# Side-chain changes in a minibinder against LutR

The target is LutR, a bacterial transcriptional regulator of the helix-turn-helix type. The site is a mostly helical surface where leucine and valine side chains lie among charged and polar ones.

Target sequence: MSSEKPATAGKPSPELAVLGHLRGQIMSGVLKAGTKLPSERELGAALGVSRGYVRKALAKLEHYGLIRTLPQRGTIVAELGSKAISGLMASIGSLDESFDPASLFEMRALLEGFAARLAAERAGHDELTEILRWHSEFRAKASEGRRGLEEDHLFHLAIAKAGGNPVCLSLVSYITPQIIALNADFPESDPDRFERTFAEHDRIVKAILEGNAAEAETAMKYHMEEAWKRRLPGFPPGVARRPPVDA

Starting minibinder, 91 residues: MTEYARRIVEMLRRMSIEEVKRLLASIVDQGDPRRLLLYSYALVFDAYAEDPEGLRAAIDMFGELAEEYPDYRRYFEFFRGEAARALARLQ

The binder faces target residues within stretches 119–143 and 198–215, using its third and fifth helices and its N-terminal end. Each step makes one change to the best design so far and is compared with that design. All structures and binding effects here are predictions, as none of these binders has been made or tested.

## Step 1: E to S at position 82

Changing E to S at position 82, in binder helix 5, is expected to hurt. The glutamate forms a hydrogen bond with target S136, while serine makes no lasting contact, probably because it is too short to span the gap. E82 stays.

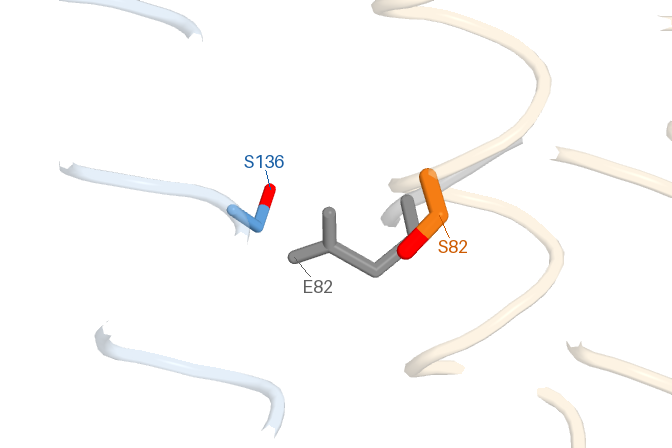
E to S at position 82 beside target S136, with the old side chain gray, the new one orange and target residues blue. Throughout, dashed lines are the polar contacts of just the one model drawn; the text follows the consensus of the predictions, so the two can differ.

## Step 2: R to Y at position 34

With R to Y at position 34, in helix 3, the design is predicted to bind far worse. Arginine hydrogen-bonds to the backbone of target A120, A123 and I208 and rests against L128 and L209. The tyrosine variant cannot be placed reliably, so its contacts are unknown, but a single hydroxyl is unlikely to replace arginine's fan of hydrogen-bond donors.

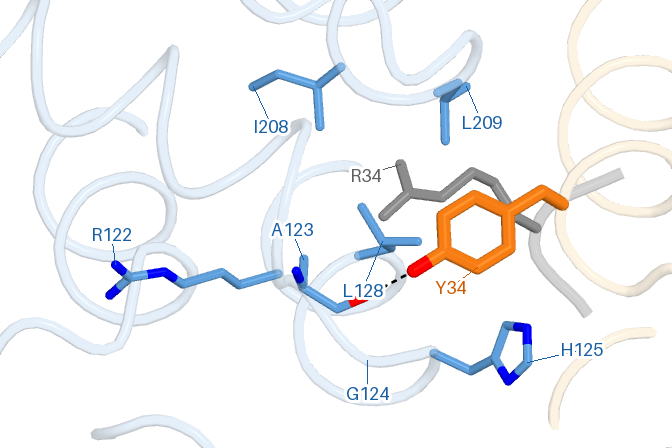
R to Y at position 34, with target residues including A123, L128, I208 and L209.

## Step 3: R to N at position 74

Changing R to N at position 74, in helix 5, leaves predicted binding about the same. Arginine's salt bridge to target D126 disappears, and asparagine finds no steady partner. The bridge apparently adds little, as is common when water competes for charged groups. The starting design remains the best so far.

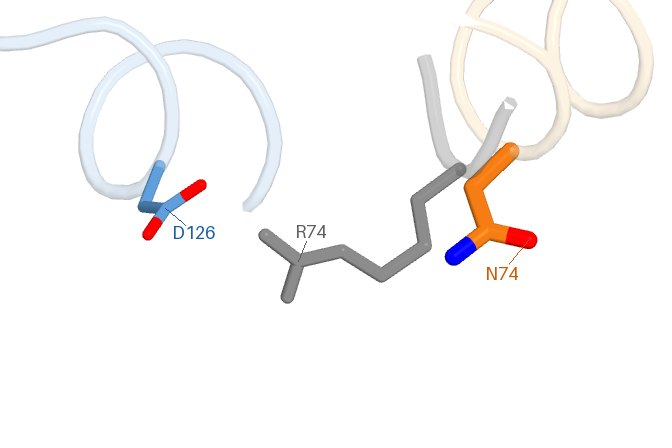
R to N at position 74, with target D126.

## Step 4: A to N at position 5

A to N at position 5, in helix 1, is computed to be roughly neutral and is not kept. Alanine only grazes target E210, and asparagine brushes K206 and E210 just as lightly. Neither seems engaged enough to matter.

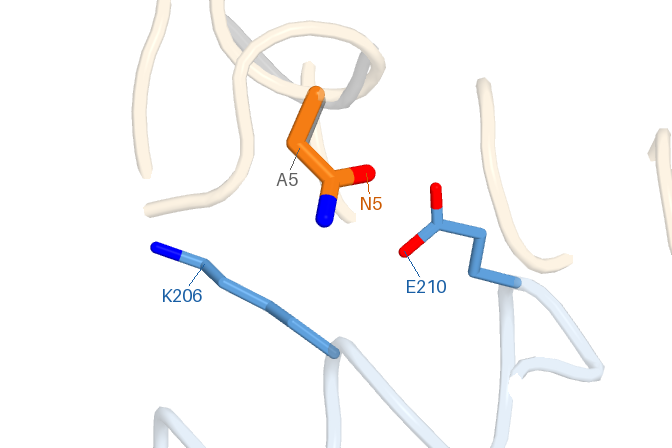
A to N at position 5, with target K206 and E210.

## Step 5: R to F at position 34

Changing R to F at position 34 is expected to hurt badly, and the variant has no dependable modelled placement. Phenylalanine could in principle cover target L128 and L209, but its ring cannot donate arginine's hydrogen bonds to the target backbone. Nonpolar bulk alone appears insufficient.

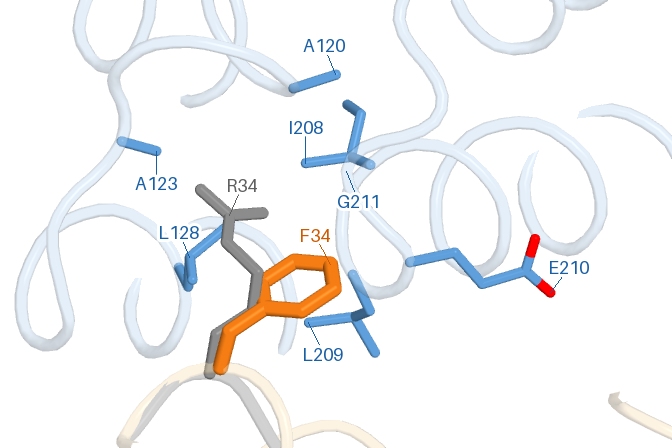
R to F at position 34, overlaid on the earlier design's pose, with target residues including A120, A123, L128, I208 and L209.

## Step 6: R to S at position 85

R to S at position 85, in helix 5, makes little difference to predicted binding. Arginine offers a hydrogen bond to target S136 and a salt bridge to E137, whereas serine holds no stable contact. These interactions look dispensable, but removing them brings no gain, so R85 stays.

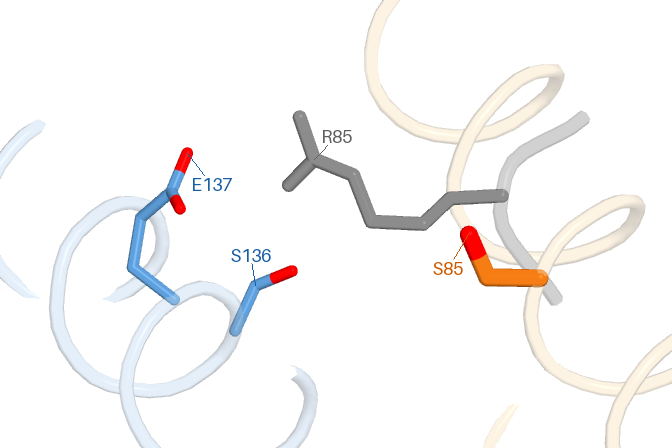
R to S at position 85, with target S136 and E137.

## Step 7: Y to L at position 41

Y to L at position 41, in helix 3, is computed to be strongly unfavorable. Tyrosine nestles among target L132, H135, D202, V205, K206 and L209, and hydrogen-bonds to H135 and D202. How the leucine variant would sit is uncertain. Being shorter and lacking a hydroxyl, leucine probably reproduces neither the fit nor the polar bonds.

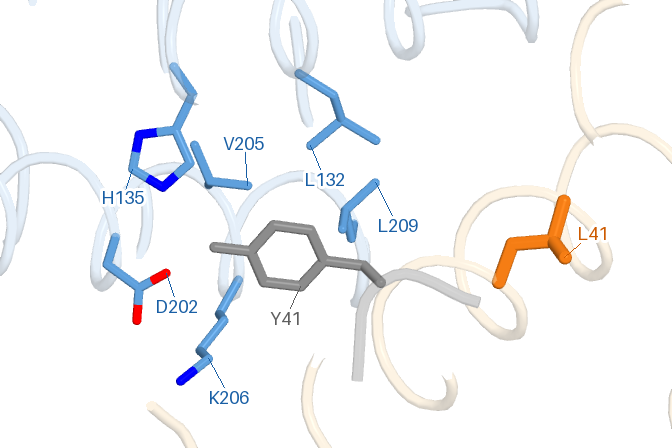
Y to L at position 41, overlaid on the earlier design's pose, with target L132, H135, D202, V205, K206 and L209.

## Step 8: R to H at position 34

The design with R to H at position 34 is predicted to bind much worse, and its position on the target is unresolved. Histidine can donate a hydrogen bond, but it likely lacks the reach to join target A120, A123 and I208 as arginine does. R34 stays.

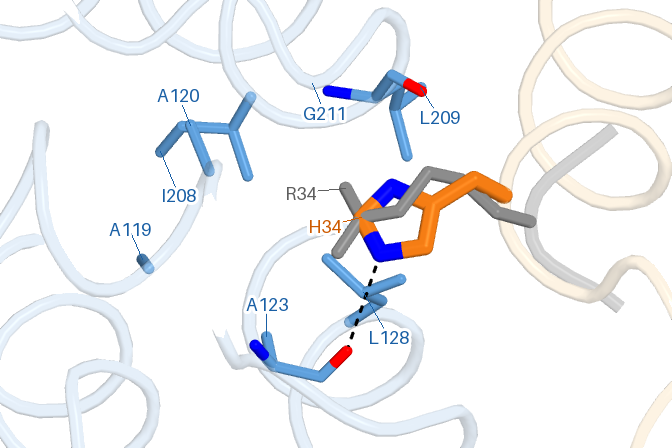
R to H at position 34, with target residues including A120, A123, L128, I208 and L209.

## Step 9: Y to H at position 41

Changing Y to H at position 41 is expected to hurt. Histidine still lies against target L132, V205, K206 and L209 and keeps the hydrogen bond to D202. It loses both the packing against D202 and all contact with H135, suggesting that the smaller ring does only part of tyrosine's job.

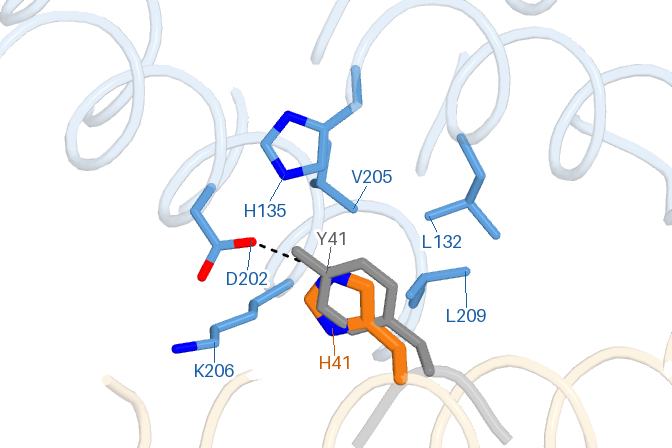
Y to H at position 41, with target L132, H135, D202, V205, K206 and L209.

## Step 10: F to N at position 45

With F to N at position 45, in helix 3, the design is predicted to bind far better. Phenylalanine has no consistent contact with the target, while asparagine hydrogen-bonds to target R139. Binder R89 also comes to rest against R139. A small amide that accepts hydrogen bonds plausibly suits this charged neighbor better than a bulky nonpolar ring, though the effects of the new contacts cannot be separated. This becomes the best design so far, and N45 is carried forward.

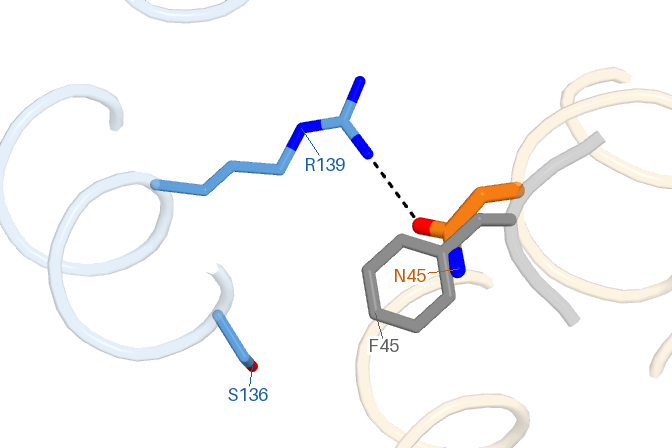
F to N at position 45, with target S136 and R139.

## Step 11: Y to M at position 41

Y to M at position 41 is computed to be highly unfavorable. Methionine keeps contact with target V205, K206 and L209 but gives up L132 and the hydrogen bonds to H135 and D202. Binder L37 now reaches target L132, which evidently does not compensate. Tyrosine's combination of ring and polar tip seems to be what fits, and it stays.

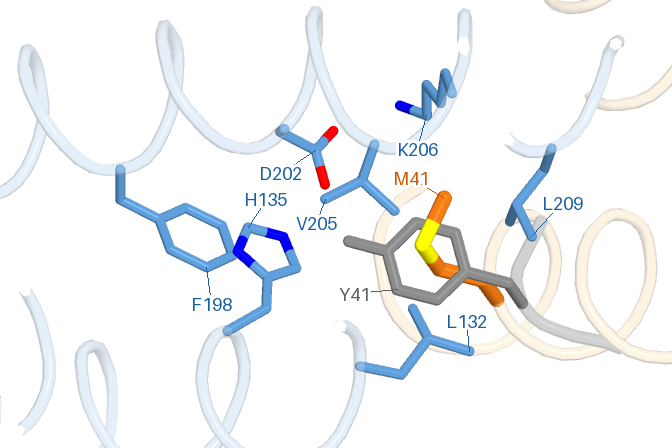
Y to M at position 41, with target residues including L132, H135, D202, V205, K206 and L209.

## Step 12: P to V at position 33

Changing P to V at position 33, in helix 3, is expected to help. Both side chains sit against target H125. Elsewhere, binder L37 gains contact with target L132, while binder Y75 loses its hydrogen bond and packing with H125. These contacts do not clearly explain the gain, although replacing rigid proline may let the helix settle differently. V33 joins N45 in the best design so far.

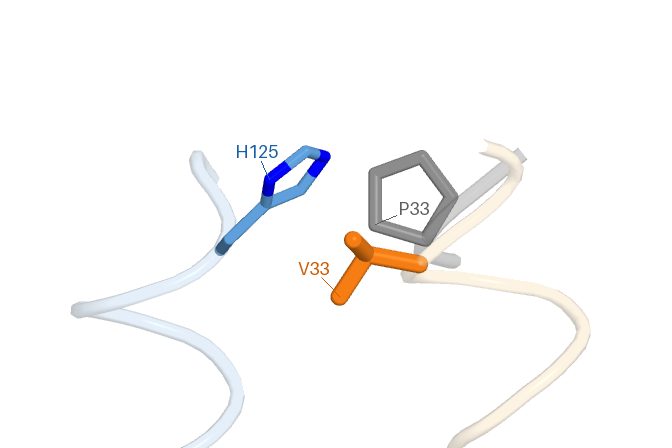
P to V at position 33, with target H125.

## Step 13: R to K at position 85

R to K at position 85 leaves predicted binding essentially unchanged and is not adopted. In this design arginine only skims target S136. Lysine forms a hydrogen bond there, while binder Y41 loses contact with target V205. As in step 6, the position appears tolerant.

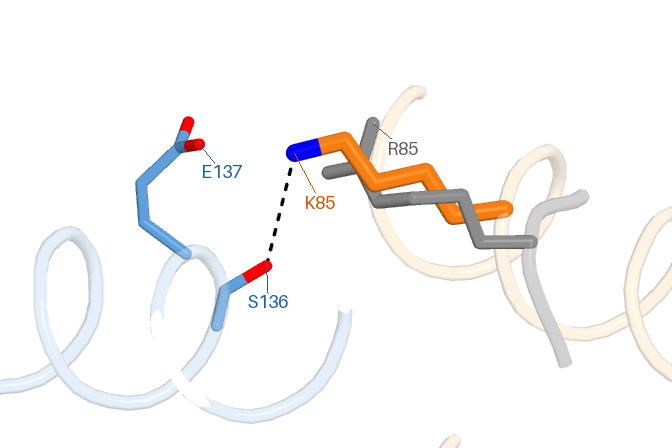
R to K at position 85, with target S136 and E137.

## Step 14: Y to E at position 4

Changing Y to E at position 4, in helix 1, is expected neither to help nor to hurt. Both residues lean on target E210. Glutamate brings a like charge close to it, but the backbone of binder A5 gains a hydrogen bond to the same residue, and the effects may offset each other. Y4 stays.

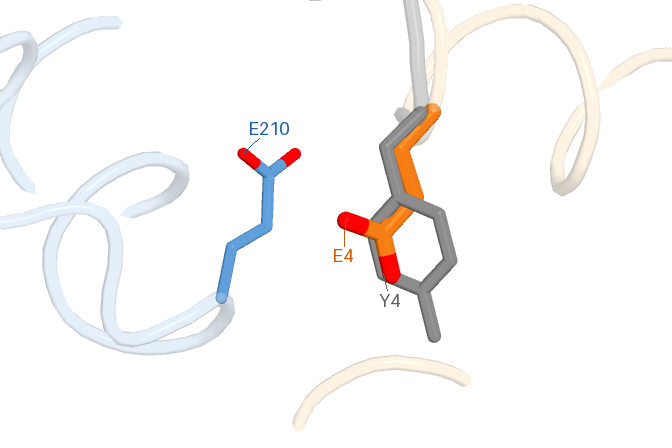
Y to E at position 4, with target E210.

## Step 15: R to M at position 89

R to M at position 89, in helix 5, is computed to be about neutral. Arginine lies against target R139 despite their shared positive charge. Methionine preserves the contact without the charge, so the repulsion may cost little. R89 is retained.

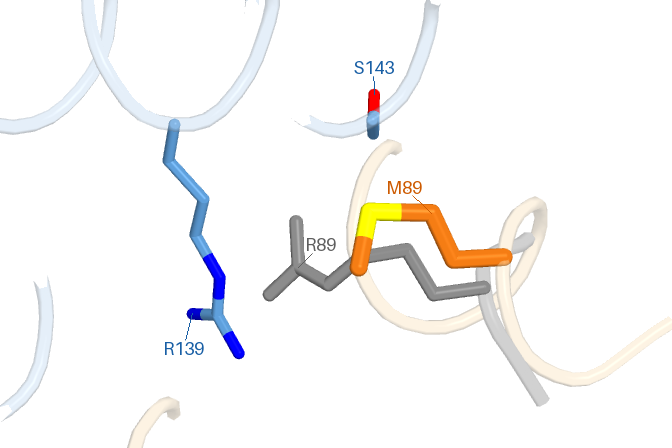
R to M at position 89, with target R139 and S143.

## Step 16: R to H at position 74

With R to H at position 74, the design is predicted to bind about as well as before. Histidine gives up the salt bridge to target D126 and forms no steady replacement, and binder Y41 loses contact with target V205. The bridge again seems to contribute little, and the change is not kept.

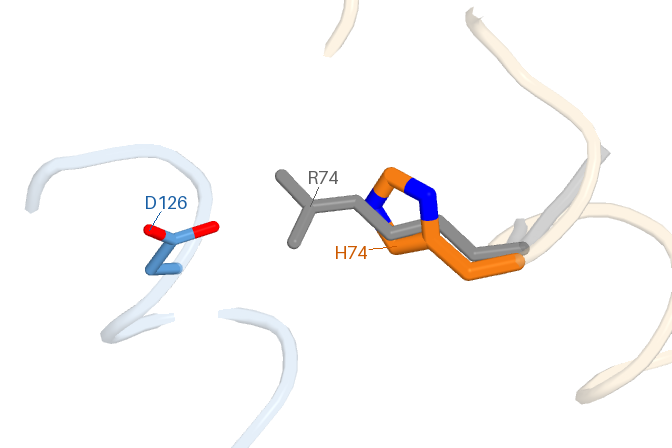
R to H at position 74, with target D126.

## The final design and what LutR wants

The best design overall comes from step 12. It carries F to N at position 45 and P to V at position 33, has a confidently modelled interface, and is predicted to bind far better than the start.

Final sequence: MTEYARRIVEMLRRMSIEEVKRLLASIVDQGDVRRLLLYSYALVNDAYAEDPEGLRAAIDMFGELAEEYPDYRRYFEFFRGEAARALARLQ

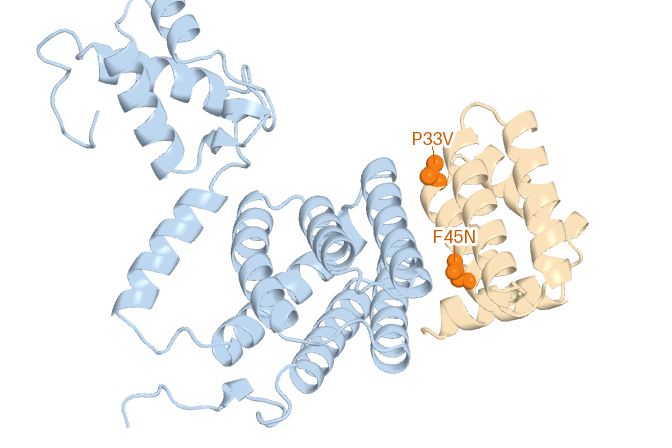
The whole final complex, with the target pale blue, the binder pale orange and the side chains that differ from the start as orange spheres.

The predictions favor an interface built on binder helix 3. Position 34 calls for arginine, which reaches the target backbone while lying across target L128 and L209. Position 41 calls for tyrosine, which combines broad packing with hydrogen bonds to target H135 and D202. At position 45, small, polar asparagine facing target R139 is much preferred to phenylalanine, and at position 33 valine is preferred to proline.

On binder helix 5, the predictions favor glutamate at position 82, long enough to reach target S136. Binder positions 4, 5, 74, 85 and 89 tolerate the changes tried, even those that remove a salt bridge. The changes to avoid, by these predictions, are aromatic rings at position 34, leucine, methionine or histidine at position 41, and shortening position 82 to serine.